# Substitutions in a minibinder against ribosome hibernation promoting factor

The target was ribosome hibernation promoting factor from Planctomycetota.

Target sequence: MRIEVTGKHVELTDAIVEYARAKCEKLTRFYDGLMEIECVLDKAAHNEFTAEIVCDVVKHENFVVNARGPDVYACIDQAEDRMARRLRDFKEKLRDNRR

Starting binder: GEEENEELKRILSPEDVQQIRMDIHEYLQREDARLKKAGDSEQIQRDRAKLKSYNRRVAAALNAENLVELVRIRAEIQQ

All structures and binding effects described here were computed, and none was measured.

## R56L/L62F

The R56L/L62F mutant ranked lower than the starting design, which remained the reference. In binder helix 3, L62 had rested against target Y19 and Y73, while R56 only grazed target E18. The mutant could not be placed reliably on the target. A phenylalanine may have crowded the two tyrosines, but neither substitution was tested alone.

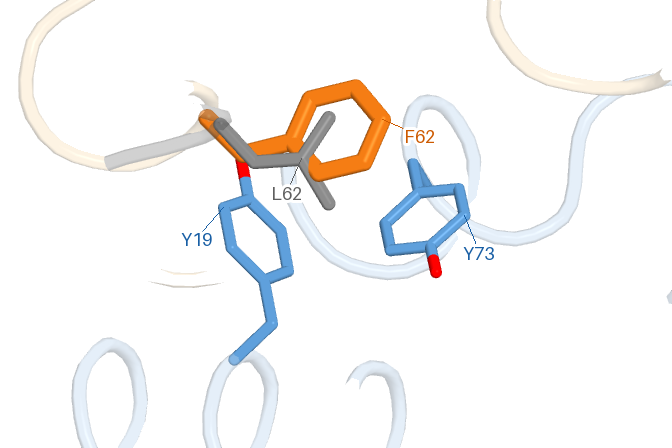
L62F beside target Y19 and Y73, with the old side chain in gray, the new one in orange and target residues in blue. These views use one predicted model apiece and draw its polar contacts as dashes; some don't hold up in repeat predictions, and the text doesn't count them.

## N55T

With N55T, the modelled interface deteriorated. Binder N55, in helix 3, had lain against target D14 and A15 and hydrogen-bonded to their backbone. Threonine gave no dependable binding mode, probably because its shorter, branched side chain could not reproduce the amide's bonds.

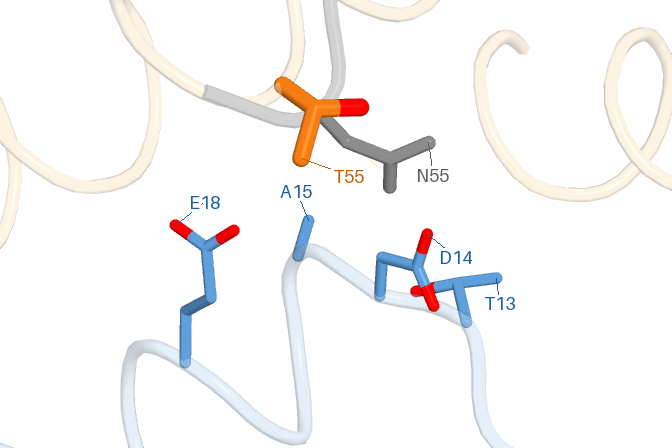
N55T with target T13, D14, A15 and E18.

## N63I

N63I ranked far higher and became the reference. The asparagine in binder helix 3 had touched target Y19; isoleucine kept that contact and also reached A22, one turn along the target helix. An aromatic ring and a methyl group offer a largely nonpolar surface, which plausibly suited a hydrocarbon better than an amide.

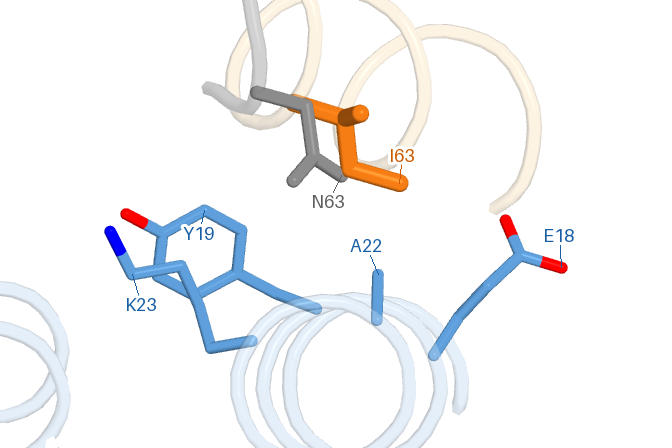
N63I with target E18, Y19, A22 and K23.

## A59M

The modelled interface deteriorated sharply with A59M. The alanine in binder helix 3 had sat against target E18, and with methionine the complex became uncertain. The two helices probably approached too closely there to admit a long side chain.

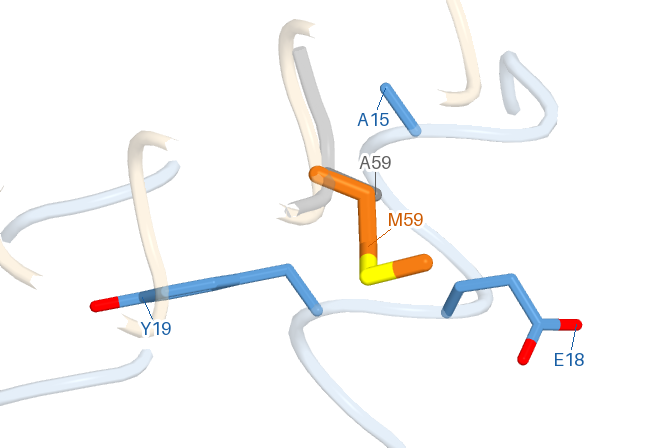
A59M near target A15, E18 and Y19.

## R21F

R21F ranked far lower than the reference. From binder helix 2, R21 had formed a salt bridge with target D71 and leaned on Y73. The mutant had no reliable placement. Phenylalanine can pack against tyrosine but cannot pair with a carboxylate, so the lost charge was a likely cause.

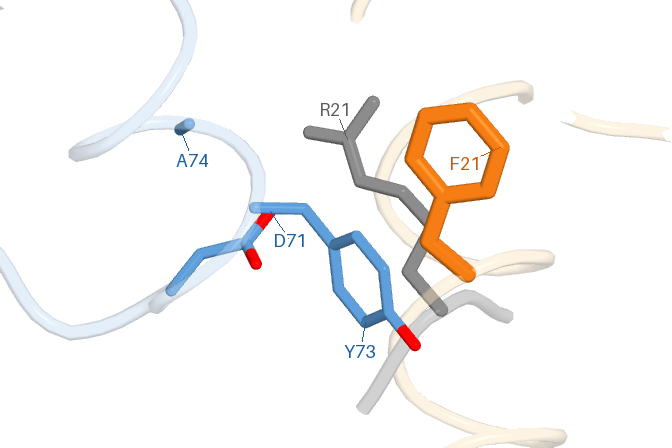
R21F alongside target D71, Y73 and A74.

## M22R

M22R also ranked far lower. The methionine in binder helix 2 had contacted target F49 and D71, whereas arginine found no lasting partner, even with that aspartate nearby. This suggested that the site depended on flexible, nonpolar packing more than on complementary charge.

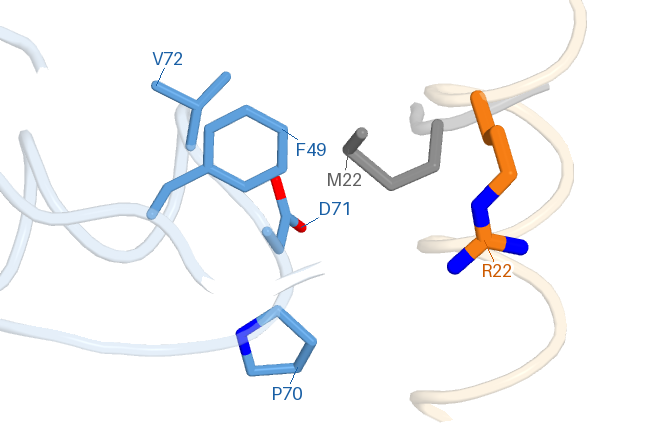
M22R with target F49, P70, D71 and V72.

## Q18Y/L62Y

Under Q18Y/L62Y, the modelled interface deteriorated greatly. Q18, in binder helix 2, had touched target P70 and D71, and tyrosine retained only D71. Binder Y62 met target Y19 and Y73, as leucine had. Elsewhere, binder M22 lost target F49, binder H25 lost target I16, and binder D32 came near the like-charged target E11. The larger rings may have displaced helix 2, though their separate effects were unresolved.

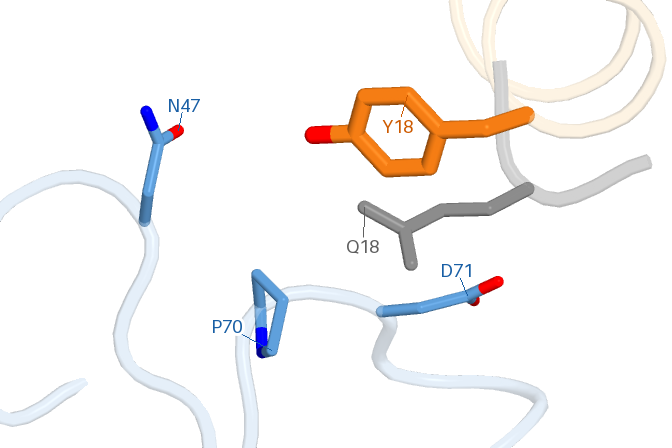
Q18Y near target N47, P70 and D71.

## R74K

R74K left the ranking essentially unchanged and was not carried forward. Neither side chain at this position in binder helix 4 engaged the target consistently, which fitted the neutral result. Binder A59 picked up target A15 and binder D32 approached target E11, with no evident net effect.

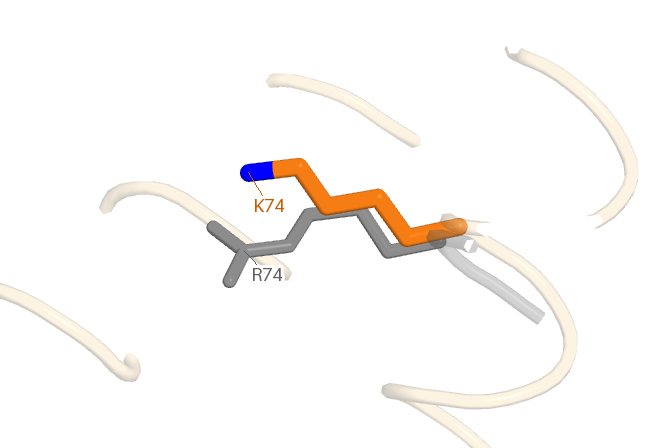
R74K, with no target residue close enough to draw.

## M22H/K36H

The M22H/K36H mutant ranked far lower. In binder helix 2, M22 had packed against target F49 and D71, and K36 had made a salt bridge to target E11. Neither histidine held a contact. Binder Q29 gained packing with target E11, but binder H25 and N55 lost theirs with target I16 and A15, respectively. Less flexible than methionine and mostly uncharged, histidine could have been a poor replacement at either site.

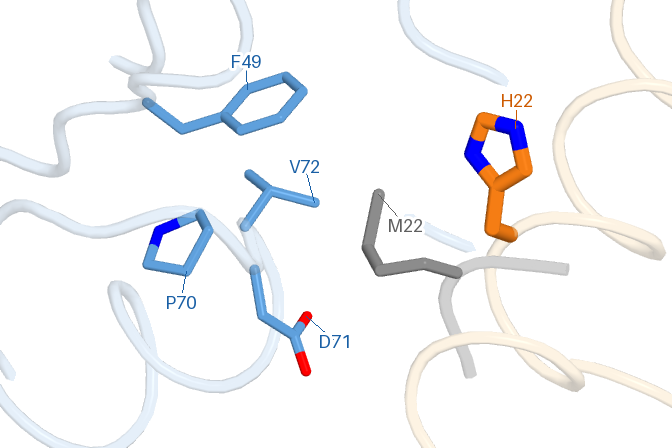
M22H beside target F49, P70, D71 and V72.

## H25S

H25S made the modelled interface deteriorate severely. The histidine in binder helix 2 had reached target I16, and the mutant yielded no trustworthy complex. Serine was probably too short to fill the space between the helix and the target.

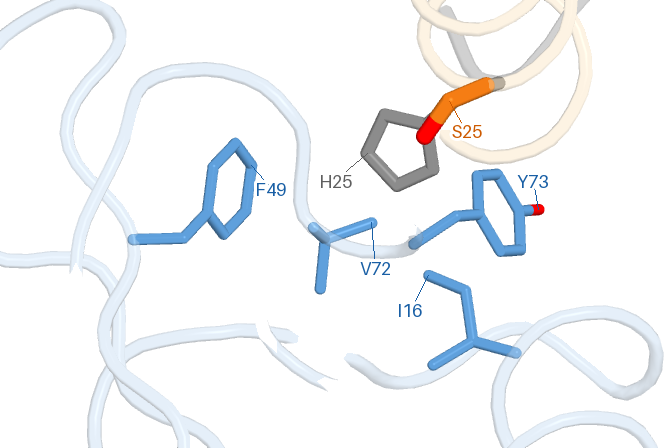
H25S with target I16, F49, V72 and Y73.

## Q18H/L28T

Q18H/L28T ranked lower. Binder H18 preserved the contacts with target P70 and D71 and added a hydrogen bond to D71. Further along helix 2, T28 only brushed target T13, where leucine had packed. Binder N55 also lost its bonds to the backbone of target D14 and A15, binder H25 left target I16, and binder D32 neared target E11. These changes apparently outweighed the new bond, but could not be assigned to one substitution.

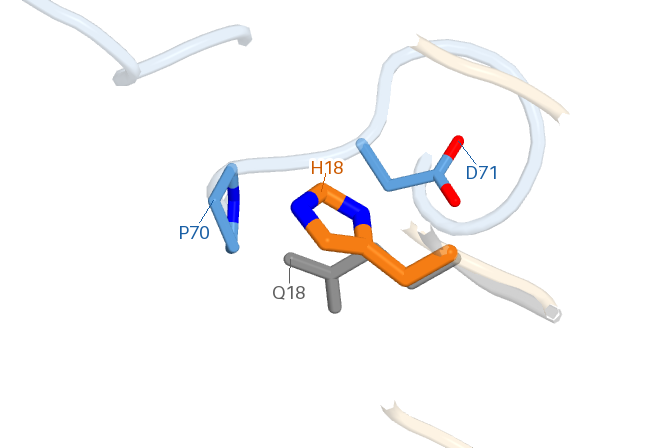
Q18H next to target P70 and D71.

## M22E

With M22E, the binder ranked far lower. Methionine's packing against target F49 and D71 gave way to an uncertain binding mode. Glutamate may have repelled D71, but since arginine had also fared badly, the loss of nonpolar packing was the simpler shared explanation.

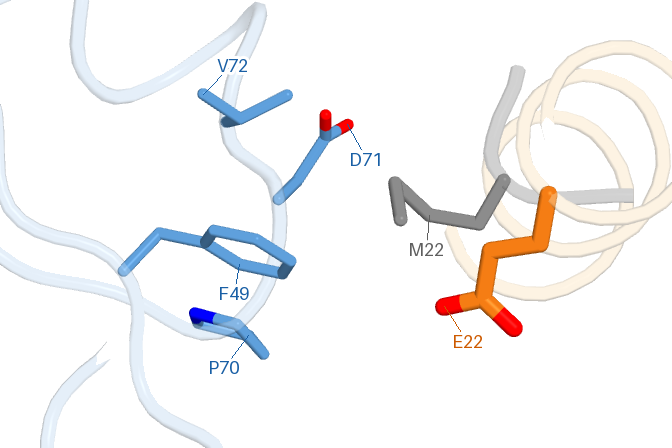
M22E near target F49, P70, D71 and V72.

## H25M

The modelled interface improved with H25M, which joined N63I in the reference. Histidine had touched target I16, while methionine reached both I16 and F49, plausibly because its flexible chain could adapt to these hydrophobic residues. Binder M22 shifted from target F49 to Y73. The gain came despite binder D32 moving close to the negatively charged target E11.

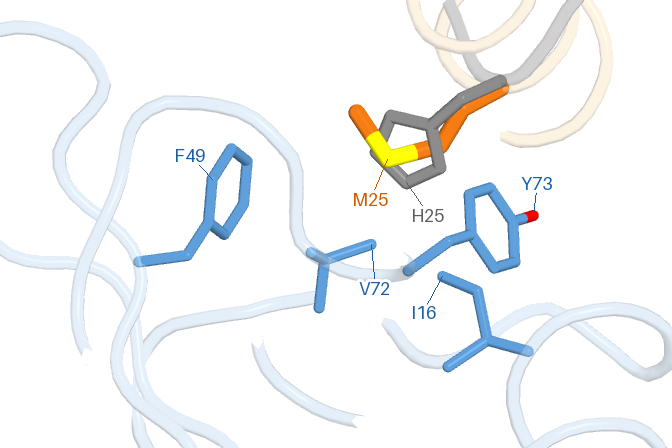
H25M among target I16, F49, V72 and Y73.

## M25Y/L62V

M25Y/L62V ranked far lower than the new reference. Binder Y25 kept target I16 and F49 and added T13, but binder Q29 lost both its packing with target T13 and its hydrogen bond to the backbone of target E11. Binder V62 still touched target Y19 and Y73, and binder A59 gained target A15. Tyrosine may have pushed Q29 aside, or the shorter valine may have packed more loosely than leucine.

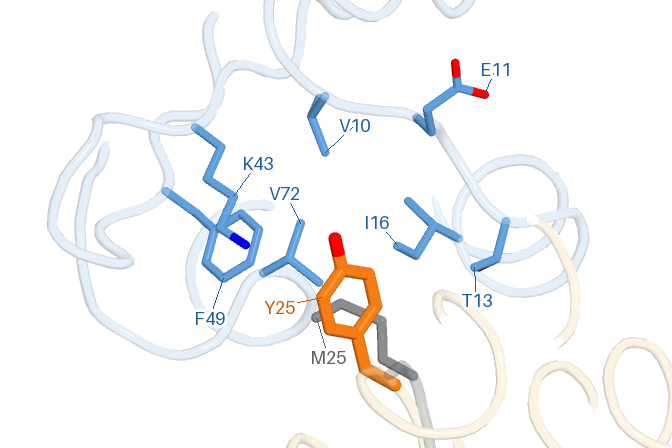
M25Y with nearby target residues, including E11, T13, I16 and F49.

## M25A/R56W

A large deterioration of the modelled interface followed M25A/R56W. Binder M25 had spanned target I16 and F49, whereas binder R56 had scarcely reached target E18. No convincing arrangement emerged for the mutant. A gap left by alanine would be consistent with the serine result, although the bulky tryptophan could also have contributed.

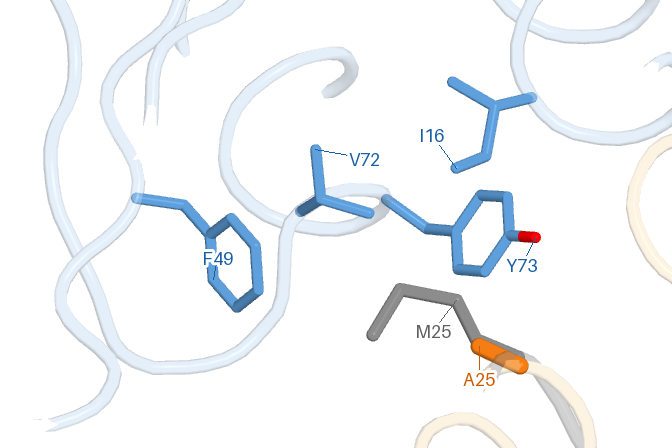
M25A laid onto the earlier design's pose, with target I16, F49, V72 and Y73.

## M25N/D32T

M25N/D32T ranked higher, and both substitutions entered the reference. Binder N25 lay against target V72 and Y73 in place of methionine's partners, I16 and F49. Two turns along helix 2, T32 packed against target E11, where aspartate had brought a like charge. Binder Q29 took up target F49, and binder R21 added packing with target D71. Binder M22 moved from target Y73 to P70, which binder Q18 released. Relief of charge repulsion was a plausible contributor, as was this repacking, but neither substitution could be credited alone.

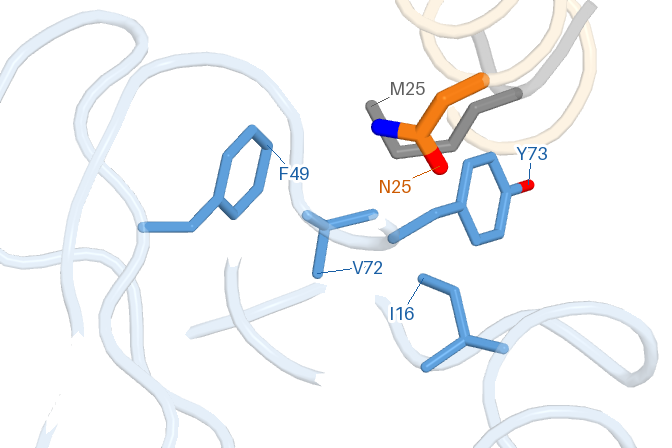
M25N beside target I16, F49, V72 and Y73.

## N25I/K36H

The N25I/K36H mutant ranked far lower. Binder I25 kept target Y73 and exchanged V72 for I16, while binder H36 lost lysine's salt bridge to target E11 and found no stable replacement. Much of the preceding repacking reversed: binder Q18 and M22 returned to target P70 and F49, and binder R21 and Q29 lost their packing with target D71 and F49, respectively. K36H had now appeared in two much poorer mutants, which cast suspicion on the lost salt bridge without isolating it.

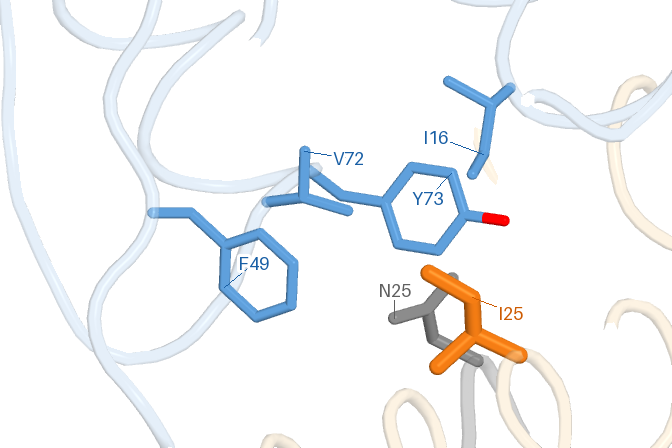
N25I with target I16, F49, V72 and Y73.

## H25N/D32T/N63I

The best design overall carried H25N/D32T/N63I relative to the start. It ranked far higher than the starting binder, and its interface was predicted with confidence.

Final binder: GEEENEELKRILSPEDVQQIRMDINEYLQRETARLKKAGDSEQIQRDRAKLKSYNRRVAAALIAENLVELVRIRAEIQQ

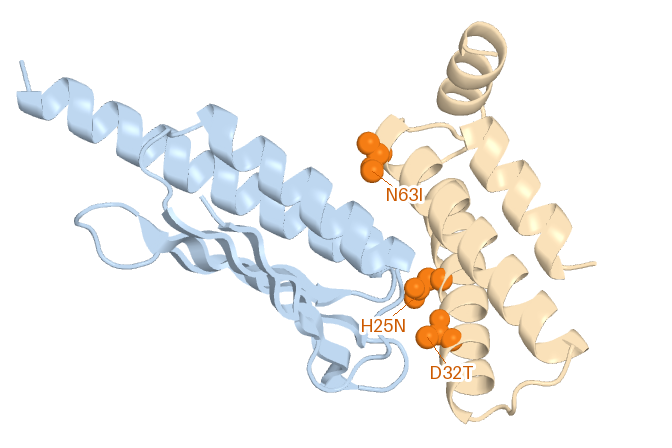
The whole final complex, with the target in pale blue, the binder in pale orange and the H25N/D32T/N63I side chains as orange spheres.

## What the predictions favored

Binder helices 2 and 3 carried the interface. On helix 3, the predictions favored hydrophobic I63 against target Y19 and A22, the largest gain from a single substitution. They also preferred a small A59 against target E18 and the N55 amide on the backbone of target D14 and A15. Leucine remained at binder position 62, against target Y19 and Y73, though its alternatives were tested only in pairs.

On helix 2, they favored positively charged R21 at target D71 and nonpolar M22 by target P70 and D71. Binder position 25 appeared to suit a medium-sized side chain: methionine, or asparagine when accompanied by T32. Around target E11, the best design offered a hydrogen bond from Q29 to the backbone, a neutral T32 and a positive K36. Support for keeping binder K36, Q18 and L28 came only from paired substitutions.

The predictions argued against charge at binder position 22, phenylalanine at 21, a very small residue at 25, threonine at 55 and bulk at 59. Less certainly, they disfavored aromatic rings at 18 and 62, tyrosine at 25 and histidine at 36.